# Substitutions in a nanobody against a DUF1795 domain-containing protein

The target is a DUF1795 domain-containing protein from Polaromonas sp. A23: MYKNTVFLKPAGWHELEGKAAANAFPMGTYATSPEPFSENKQFEMGITVQIFSGTQRLRGLEAKKAAVMFVKLALDKHKKEEVLMLSQMPSGDFERTVFRFRDAPPGLKPVIIHQFILANNVTDSMHVFTFESPEDTWAENWAKYGAPVISRLQVVPQLPIN

The starting nanobody, numbered sequentially rather than by an antibody scheme, is: QVQLQESGGGLVQAGGSLRLSCAGSGRSLSGYPVAWFRQAPGKEREFVSSIQGFFGETVYRDSVKGRFTIARDNAANAVYLQMNSLKPEDTAVYYCAARSSLPRYAYWGQGTQVTVSS

In silico complex, binder last:
């Protein structure tokens, strides 16, 4: 199975991956932010990436269906008015999903979370890219970091590991 | 919106077993990543184990791998930590926590004491 390169870290950003990322971000296998952060110190703005490989082979669930289920589980956590954007664009063996929502647990600063989910039945994989930022600085951070990073995302199906 | 309640702690001899329970109320724990943390007196809180909400993937701290098992029971709206082969260094207050969509665990239980005597 080829190892896909799924993310270009912005220059100068800090990162966590592997065990430390799993402890800090149980859903993500990679996290990066312009702020220093660790498993014990959270960032306010940053990107997490979670890769689900072998969705059909290991779990009996094709990648496109896994993406639908992922969104459904997230929707079950949120009120309708917290969902700011949901767009699912299937195309053959692929599906691109944009899911943006507001999260404001009691006593915590509100955030906007933008997820770009790329499901690929050919590579049997689902990639979940999450950009999150405080609501009060969302427009600036999205324009400067979120949108540019998302537009440059590439998953290279069939890229050989050489 | 979800409230967490731990139970099952207590005093146990080294080599013994305990099963901790994290019961959810108010909302289903289904779909929430849930983790166990522990804190011994005078030490920083440390990660013990987690179970992901999507595929149920599990992660364990190295020092408990092979001895502790985390599991989710959606029918009971609970997450369990089965702790076997307990050691005195496992003595701590154990907390369950659920992650919202934020990069942090937003919902915490009150903790349950585990004491392992030699």
């Amino acid at each position: 199975m080829y190892k896909n390169t799924v993310f270009l870290k912005p220059a100068g950003w800090h990162e966590l991956e592997g065990k430390a990322a799993a402890n800090a971000f149980p859903m993500g296998t990679y996290a990066t932010s312009p702020e220093p952060f660790s498993e014990n110190k959270q960032f306010e703005m940053g990107i997490t990436v979670q890769i689900f490989s072998g969705t059909q082979r290991l779990r009996g669930l094709e990648a496109k269906k896994a993406a639908v289920m992922f969104v459904k589980l997230a929707l079950d956590k949120h009120k309708k008015e917290e969902v700011l954007m949901l767009s699912q664009m299937p195309s053959g063996d692929f599906e691109r999903t944009v899911f943006r929502f507001r999260d404001a647990p009691p006593g915590l600063k509100p955030v906007i979370i933008h997820q770009f989910i790329l499901a690929n039945n050919v590579t049997d994989s689902m990639h979940v890219f999450t950009f999150e930022s405080p609501e009060d600085t969302w427009a600036e951070n999205w324009a400067k970091y979120g949108a540019p990073v998302i537009s440059r995302l590439q998953v290279v199906p069939q890229l050989p590991i050489n | 919106q979800v409230q967490l309640q731990e139970s099952g702690g207590g005093l146990v001899q080294a080599g013994g077993s305990l099963r901790l329970s994290c019961a959810g109320s108010g909302r289903s724990l289904s779909g929430y990543p849930v983790a166990w943390f522990r804190q011994a007196p005078g030490k920083e809180r440390e990660f013990v184990s987690s179970i992901q909400g999507f595929f149920g993937e599990t992660v364990y701290r190295d020092s408990v791998k092979g001895r502790f098992t985390i599991a989710r029971d959606n029918a009971a709206n609970a997450v369990y930590l089965q702790m076997n082969s307990l050691k005195p260094e496992d003595t701590a207050v154990y907390y369950c926590a659920a992650r919202s969509s934020l990069p942090r665990y937003a919902y915490w239980g009150q903790g349950t004491q585990v004491t392992v005597s030699s």

Every structure and outcome described here is predicted by computation, not measured.

## E57D

What does shortening an acidic CDR2 side chain do? E57D comes out level with the starting design in the prediction. Aspartate keeps the salt bridge to target R59 but loses glutamate's packing against it, suggesting that charge matters more than length. The starting design remains the current lead.

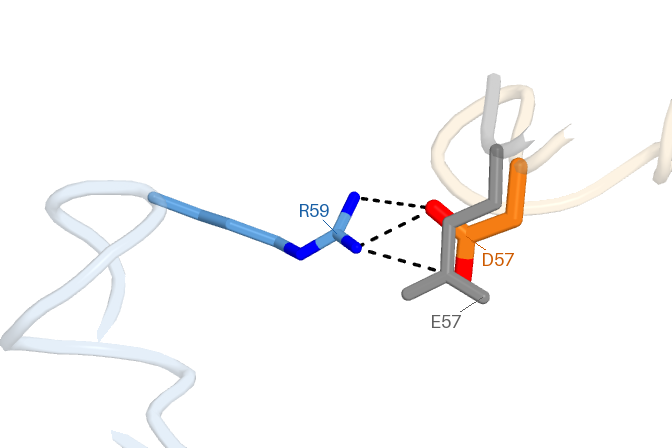
E57D beside R59, with the old side chain gray, the new one orange and target residues blue. Here and below, any dashes link polar atoms that lie close in one sampled model; only those that persist from model to model count as bonds in the text.

## G53D

How does CDR2 respond to aspartate in place of glycine? G53D comes out ahead in the prediction and becomes the current lead. Both residues only graze target L73, so local contacts do not explain the gain. Elsewhere, binder S101 gains a hydrogen bond to target E132, and binder R104 one to the backbone of target K109. Restricting a flexible loop may help indirectly.

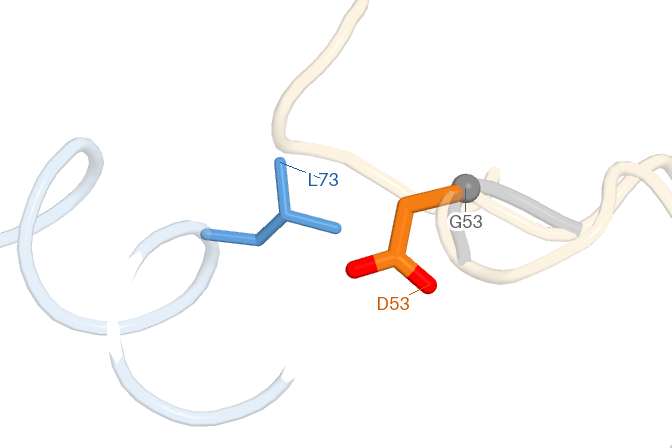
G53D near target L73.

## L102A

Does CDR3 need a large side chain at 102? L102A draws even with the current lead in the prediction and is not kept. Leucine rests against target F25, T48 and Q50. Alanine instead meets target I113 and hydrogen-bonds through its backbone to target D103, which may compensate.

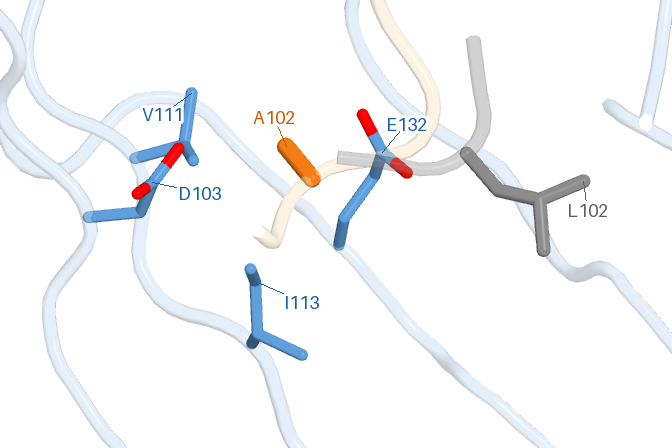
L102A with target D103, V111, I113 and E132, the old binder overlaid on the new pose.

## F54V

Can valine stand in for this CDR2 phenylalanine? F54V comes out behind in the prediction. The ring lies among target F52, A66, M69, F70, L73 and M126, whereas valine reaches only F70. It is probably too short to fill this hydrophobic patch.

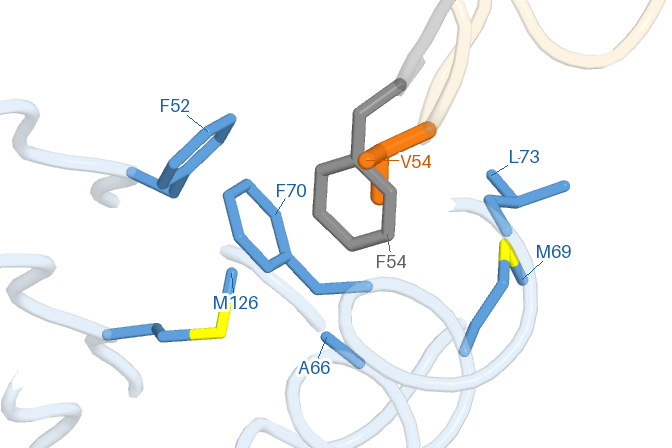
F54V among target F52, A66, M69, F70, L73 and M126.

## R104A

What follows from trimming the CDR3 arginine at 104? The prediction puts R104A behind the current lead. Arginine forms a salt bridge with target D103, hydrogen-bonds to the K109 backbone and lies along L108 and V111. Alanine touches only target Q42, so the missing charge and reach are both likely costs.

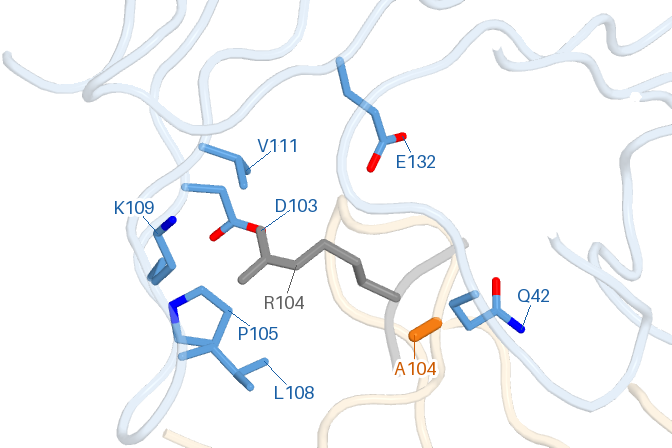
R104A with target Q42, D103, L108, K109 and V111.

## P33E

How does glutamate fare in place of a CDR1 proline? P33E falls behind in the prediction. Proline only brushes target K77, and glutamate settles against target P26 without forming a salt bridge. Binder S100 and S101 lose their hydrogen bonds to the target, so proline may help organize the neighboring loops.

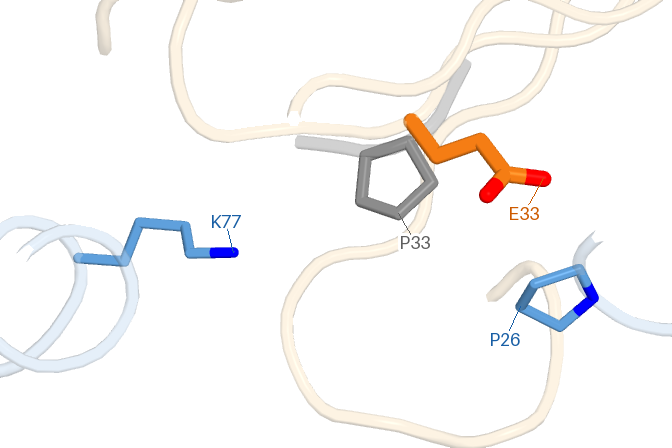
P33E near target P26 and K77.

## S100N

What does a larger polar residue do at CDR3 position 100? S100N comes out about even in the prediction and is not adopted. Asparagine preserves serine's hydrogen bond to target D103, adds one to K77 and packs against target F101 and D103. Binder L102 and R104 each give up a contact, perhaps offsetting these additions.

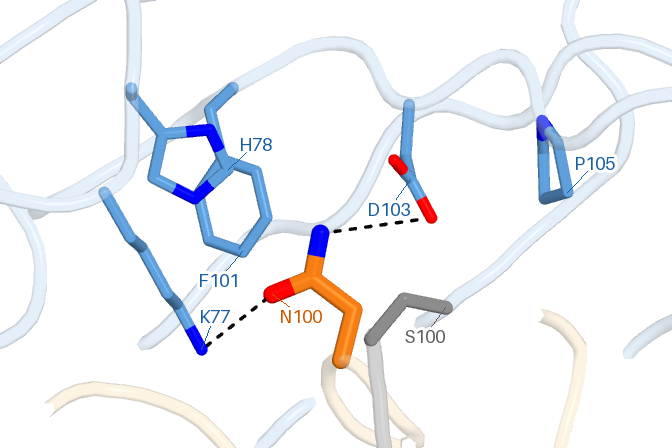
S100N with target K77, F101 and D103.

## L102I

Are leucine and isoleucine interchangeable in CDR3? In the prediction, L102I lands behind the current lead. Isoleucine leaves target F25, T48 and Q50 for I113. Alanine loses those same contacts without penalty, so that cannot be the whole reason. Branching beside the backbone may disturb the loop, as binder R104 also loses touch with target L108 and K109.

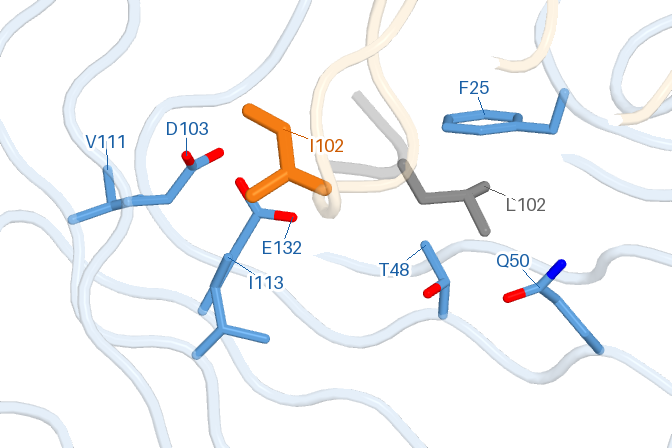
L102I with target F25, T48, Q50 and I113.

## F55Q

What if CDR2 position 55 turns polar? F55Q comes out behind in the prediction. Phenylalanine packs against target F52, T55, R59 and L61, while glutamine keeps only R59, through packing and a hydrogen bond. That polar contact seems a poor exchange for covering a largely nonpolar surface.

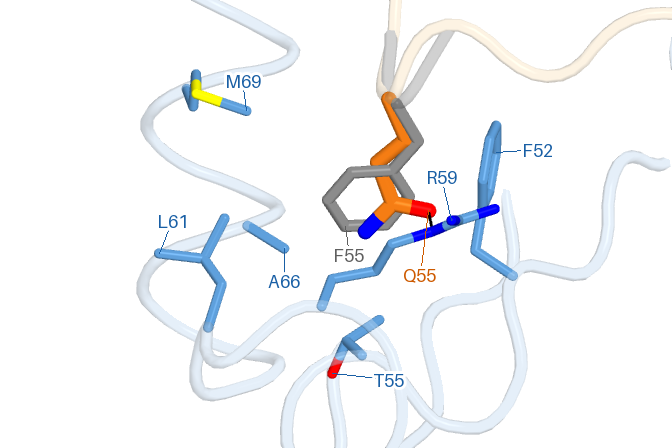
F55Q with target F52, T55, R59 and L61.

## D53P

How does proline compare with aspartate in CDR2? The prediction places D53P behind the current lead. Proline, like aspartate, scarcely meets target L73, but binder F55 loses target L61 and binder S100 loses its hydrogen bond to target D103. Any benefit from restricting this loop probably depends on the backbone shape imposed.

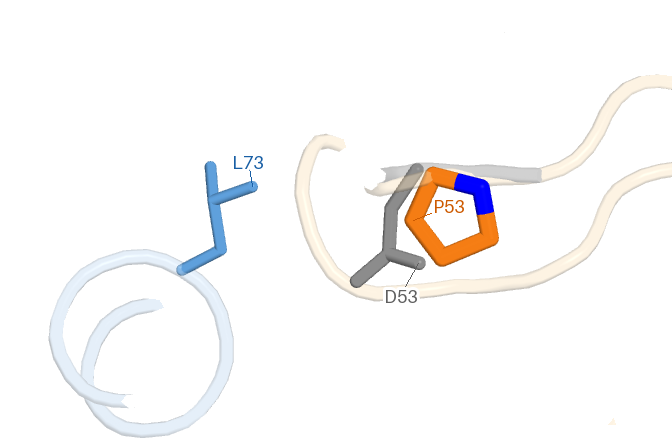
D53P near target L73.

## A106F

What does an aromatic ring do late in CDR3? A106F finishes behind in the prediction. Alanine sits against target P105, whereas phenylalanine finds no lasting contact. The binder shifts its pose and loses hydrogen bonds to target R59 and E132, suggesting that the ring is hard to accommodate.

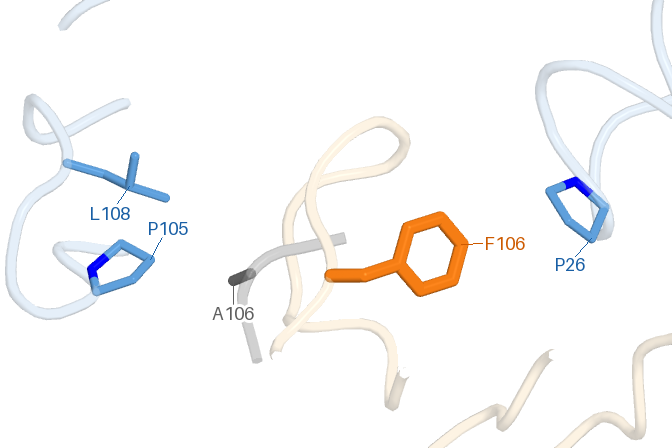
A106F with target P26, P105 and L108.

## S101T

What does one extra methyl group do at CDR3 position 101? S101T comes out ahead in the prediction and takes over as the current lead, carrying G53D with it. Threonine retains serine's hydrogen bond to target E132 and its contact with I113, and also packs against target D103. The methyl plausibly tightens the fit while the hydroxyl keeps its partner.

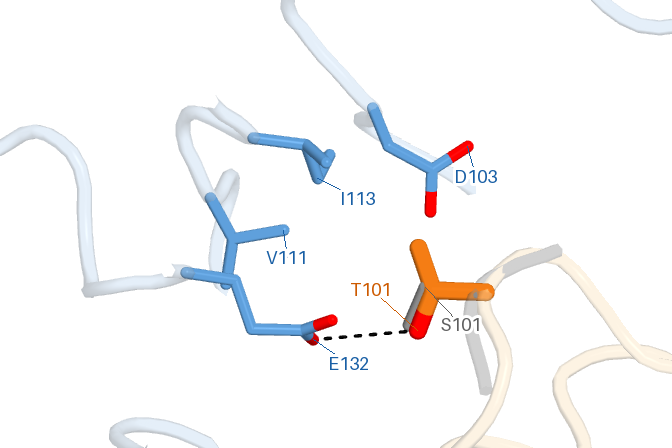
S101T with target D103, V111, I113 and E132.

## P103L

Can leucine replace the CDR3 proline? P103L ties with the current lead in the prediction and is set aside. Proline packs against target F43 and E132. Leucine adds target F25, M45 and G46, plus a hydrogen bond between its backbone and that of F43. Binder L102 loses F25, however, and the broader contact brings no net advantage.

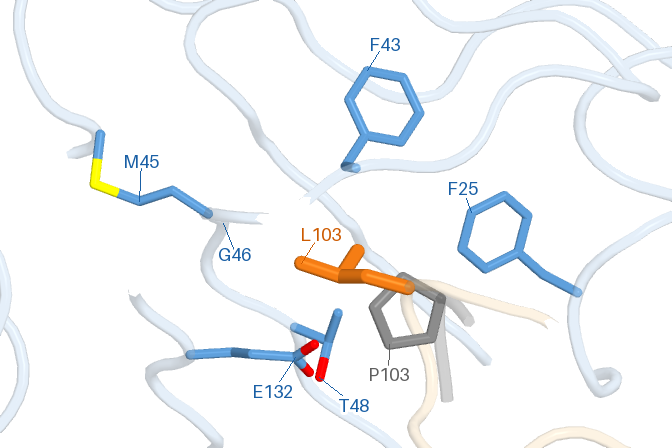
P103L with target F25, F43, M45, G46 and E132.

## A106G

What happens with no side chain at CDR3 position 106? A106G comes out level in the prediction, so alanine stays. Glycine only skims target P105, P106 and L108, implying that alanine's packing on P105 contributes little.

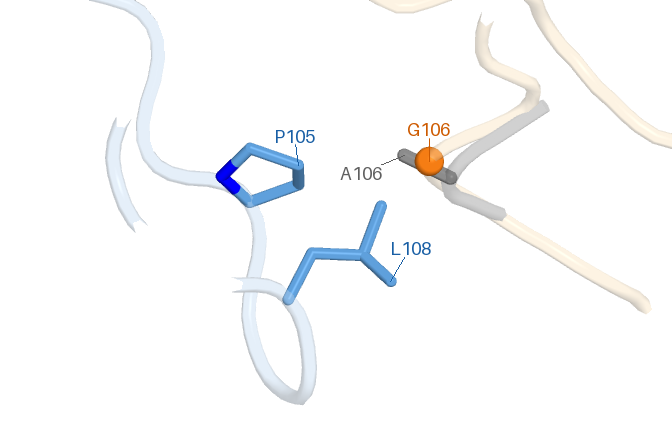
A106G near target P105 and L108.

## F54L

How does leucine fare at CDR2 position 54? The prediction puts F54L ahead, and it joins G53D and S101T in the current lead. Leucine gives up target A66 and M126 but holds F52, M69, F70 and L73, while binder D53 now packs against L73 too. Leucine appears to have the reach that valine lacks, and may nestle in more comfortably than a flat ring.

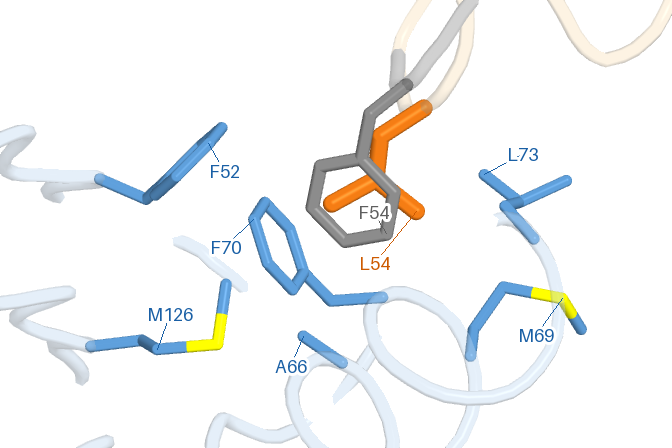
F54L among target F52, A66, M69, F70, L73 and M126.

## T101Y

What if the hydroxyl at CDR3 position 101 sits on a ring? T101Y comes out far behind in the prediction. Tyrosine packs against target F101 and I113 but loses threonine's contact with target D103 and its hydrogen bond to E132. Binder framework residues R45 and F47 also lose target N40 and A24, respectively, suggesting that the added bulk disturbs the wider interface.

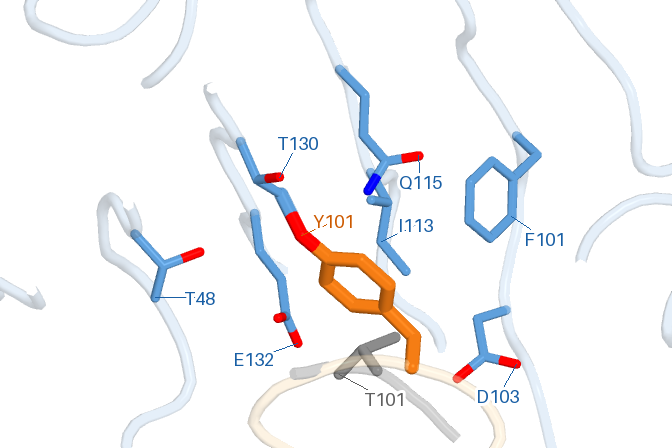
T101Y with target F101, D103, I113 and E132.

## Y105G

How does CDR3 respond to losing the tyrosine side chain at 105? Y105G falls far behind the current lead in the prediction. Tyrosine's backbone hydrogen-bonds to target Q42, whereas glycine merely grazes Q42 and L108, and the framework contacts with target N40 and A24 again disappear. Since glycine could make the same backbone bond, the tyrosine probably helps hold the loop in shape.

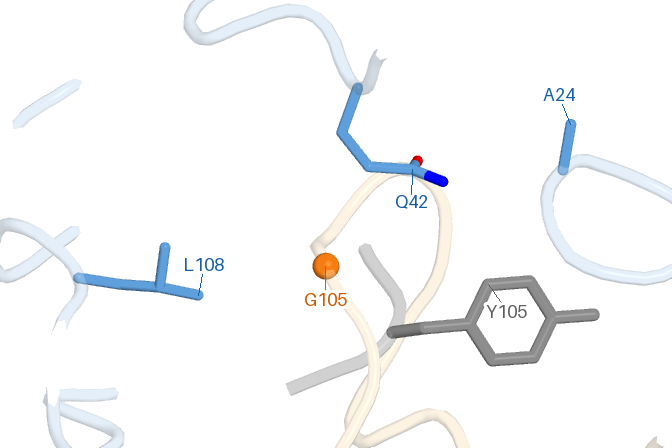
Y105G with target A24, Q42 and L108.

## What the predictions favor

The best design overall carries G53D, F54L and S101T. It comes out far ahead of the starting nanobody, with a confidently predicted interface.

Its sequence is: QVQLQESGGGLVQAGGSLRLSCAGSGRSLSGYPVAWFRQAPGKEREFVSSIQDLFGETVYRDSVKGRFTIARDNAANAVYLQMNSLKPEDTAVYYCAARSTLPRYAYWGQGTQVTVSS

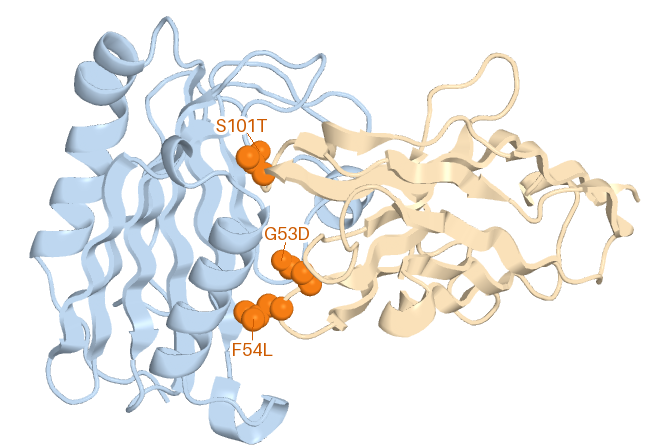
The final complex, with the target pale blue, the binder pale orange and the substituted side chains as orange spheres.

In CDR2, the predictions favor hydrophobic side chains of suitable reach: leucine at 54 against target F52, M69, F70 and L73, and phenylalanine at 55 against target F52, R59 and L61. Either acidic residue at 57 can pair with target R59. Aspartate is preferred at 53, probably for its effect on loop shape.

In CDR3, they favor a small hydroxyl-bearing residue at 101, ideally threonine, to hydrogen-bond with target E132 and pack against I113. Arginine at 104 suits target D103 and the nonpolar L108 and V111, and tyrosine at 105 is worth preserving. Positions 100 and 103 accept the alternatives tried, and 102 accepts leucine or alanine.

The predictions disfavor valine at 54, glutamine at 55, proline at 53, isoleucine at 102 and glutamate in place of binder P33. They also argue against aromatic bulk at 101 or 106, and against stripping back the side chains at 104 or 105. Across these models, a well-fitting side chain appears to count for more than a longer list of contacts.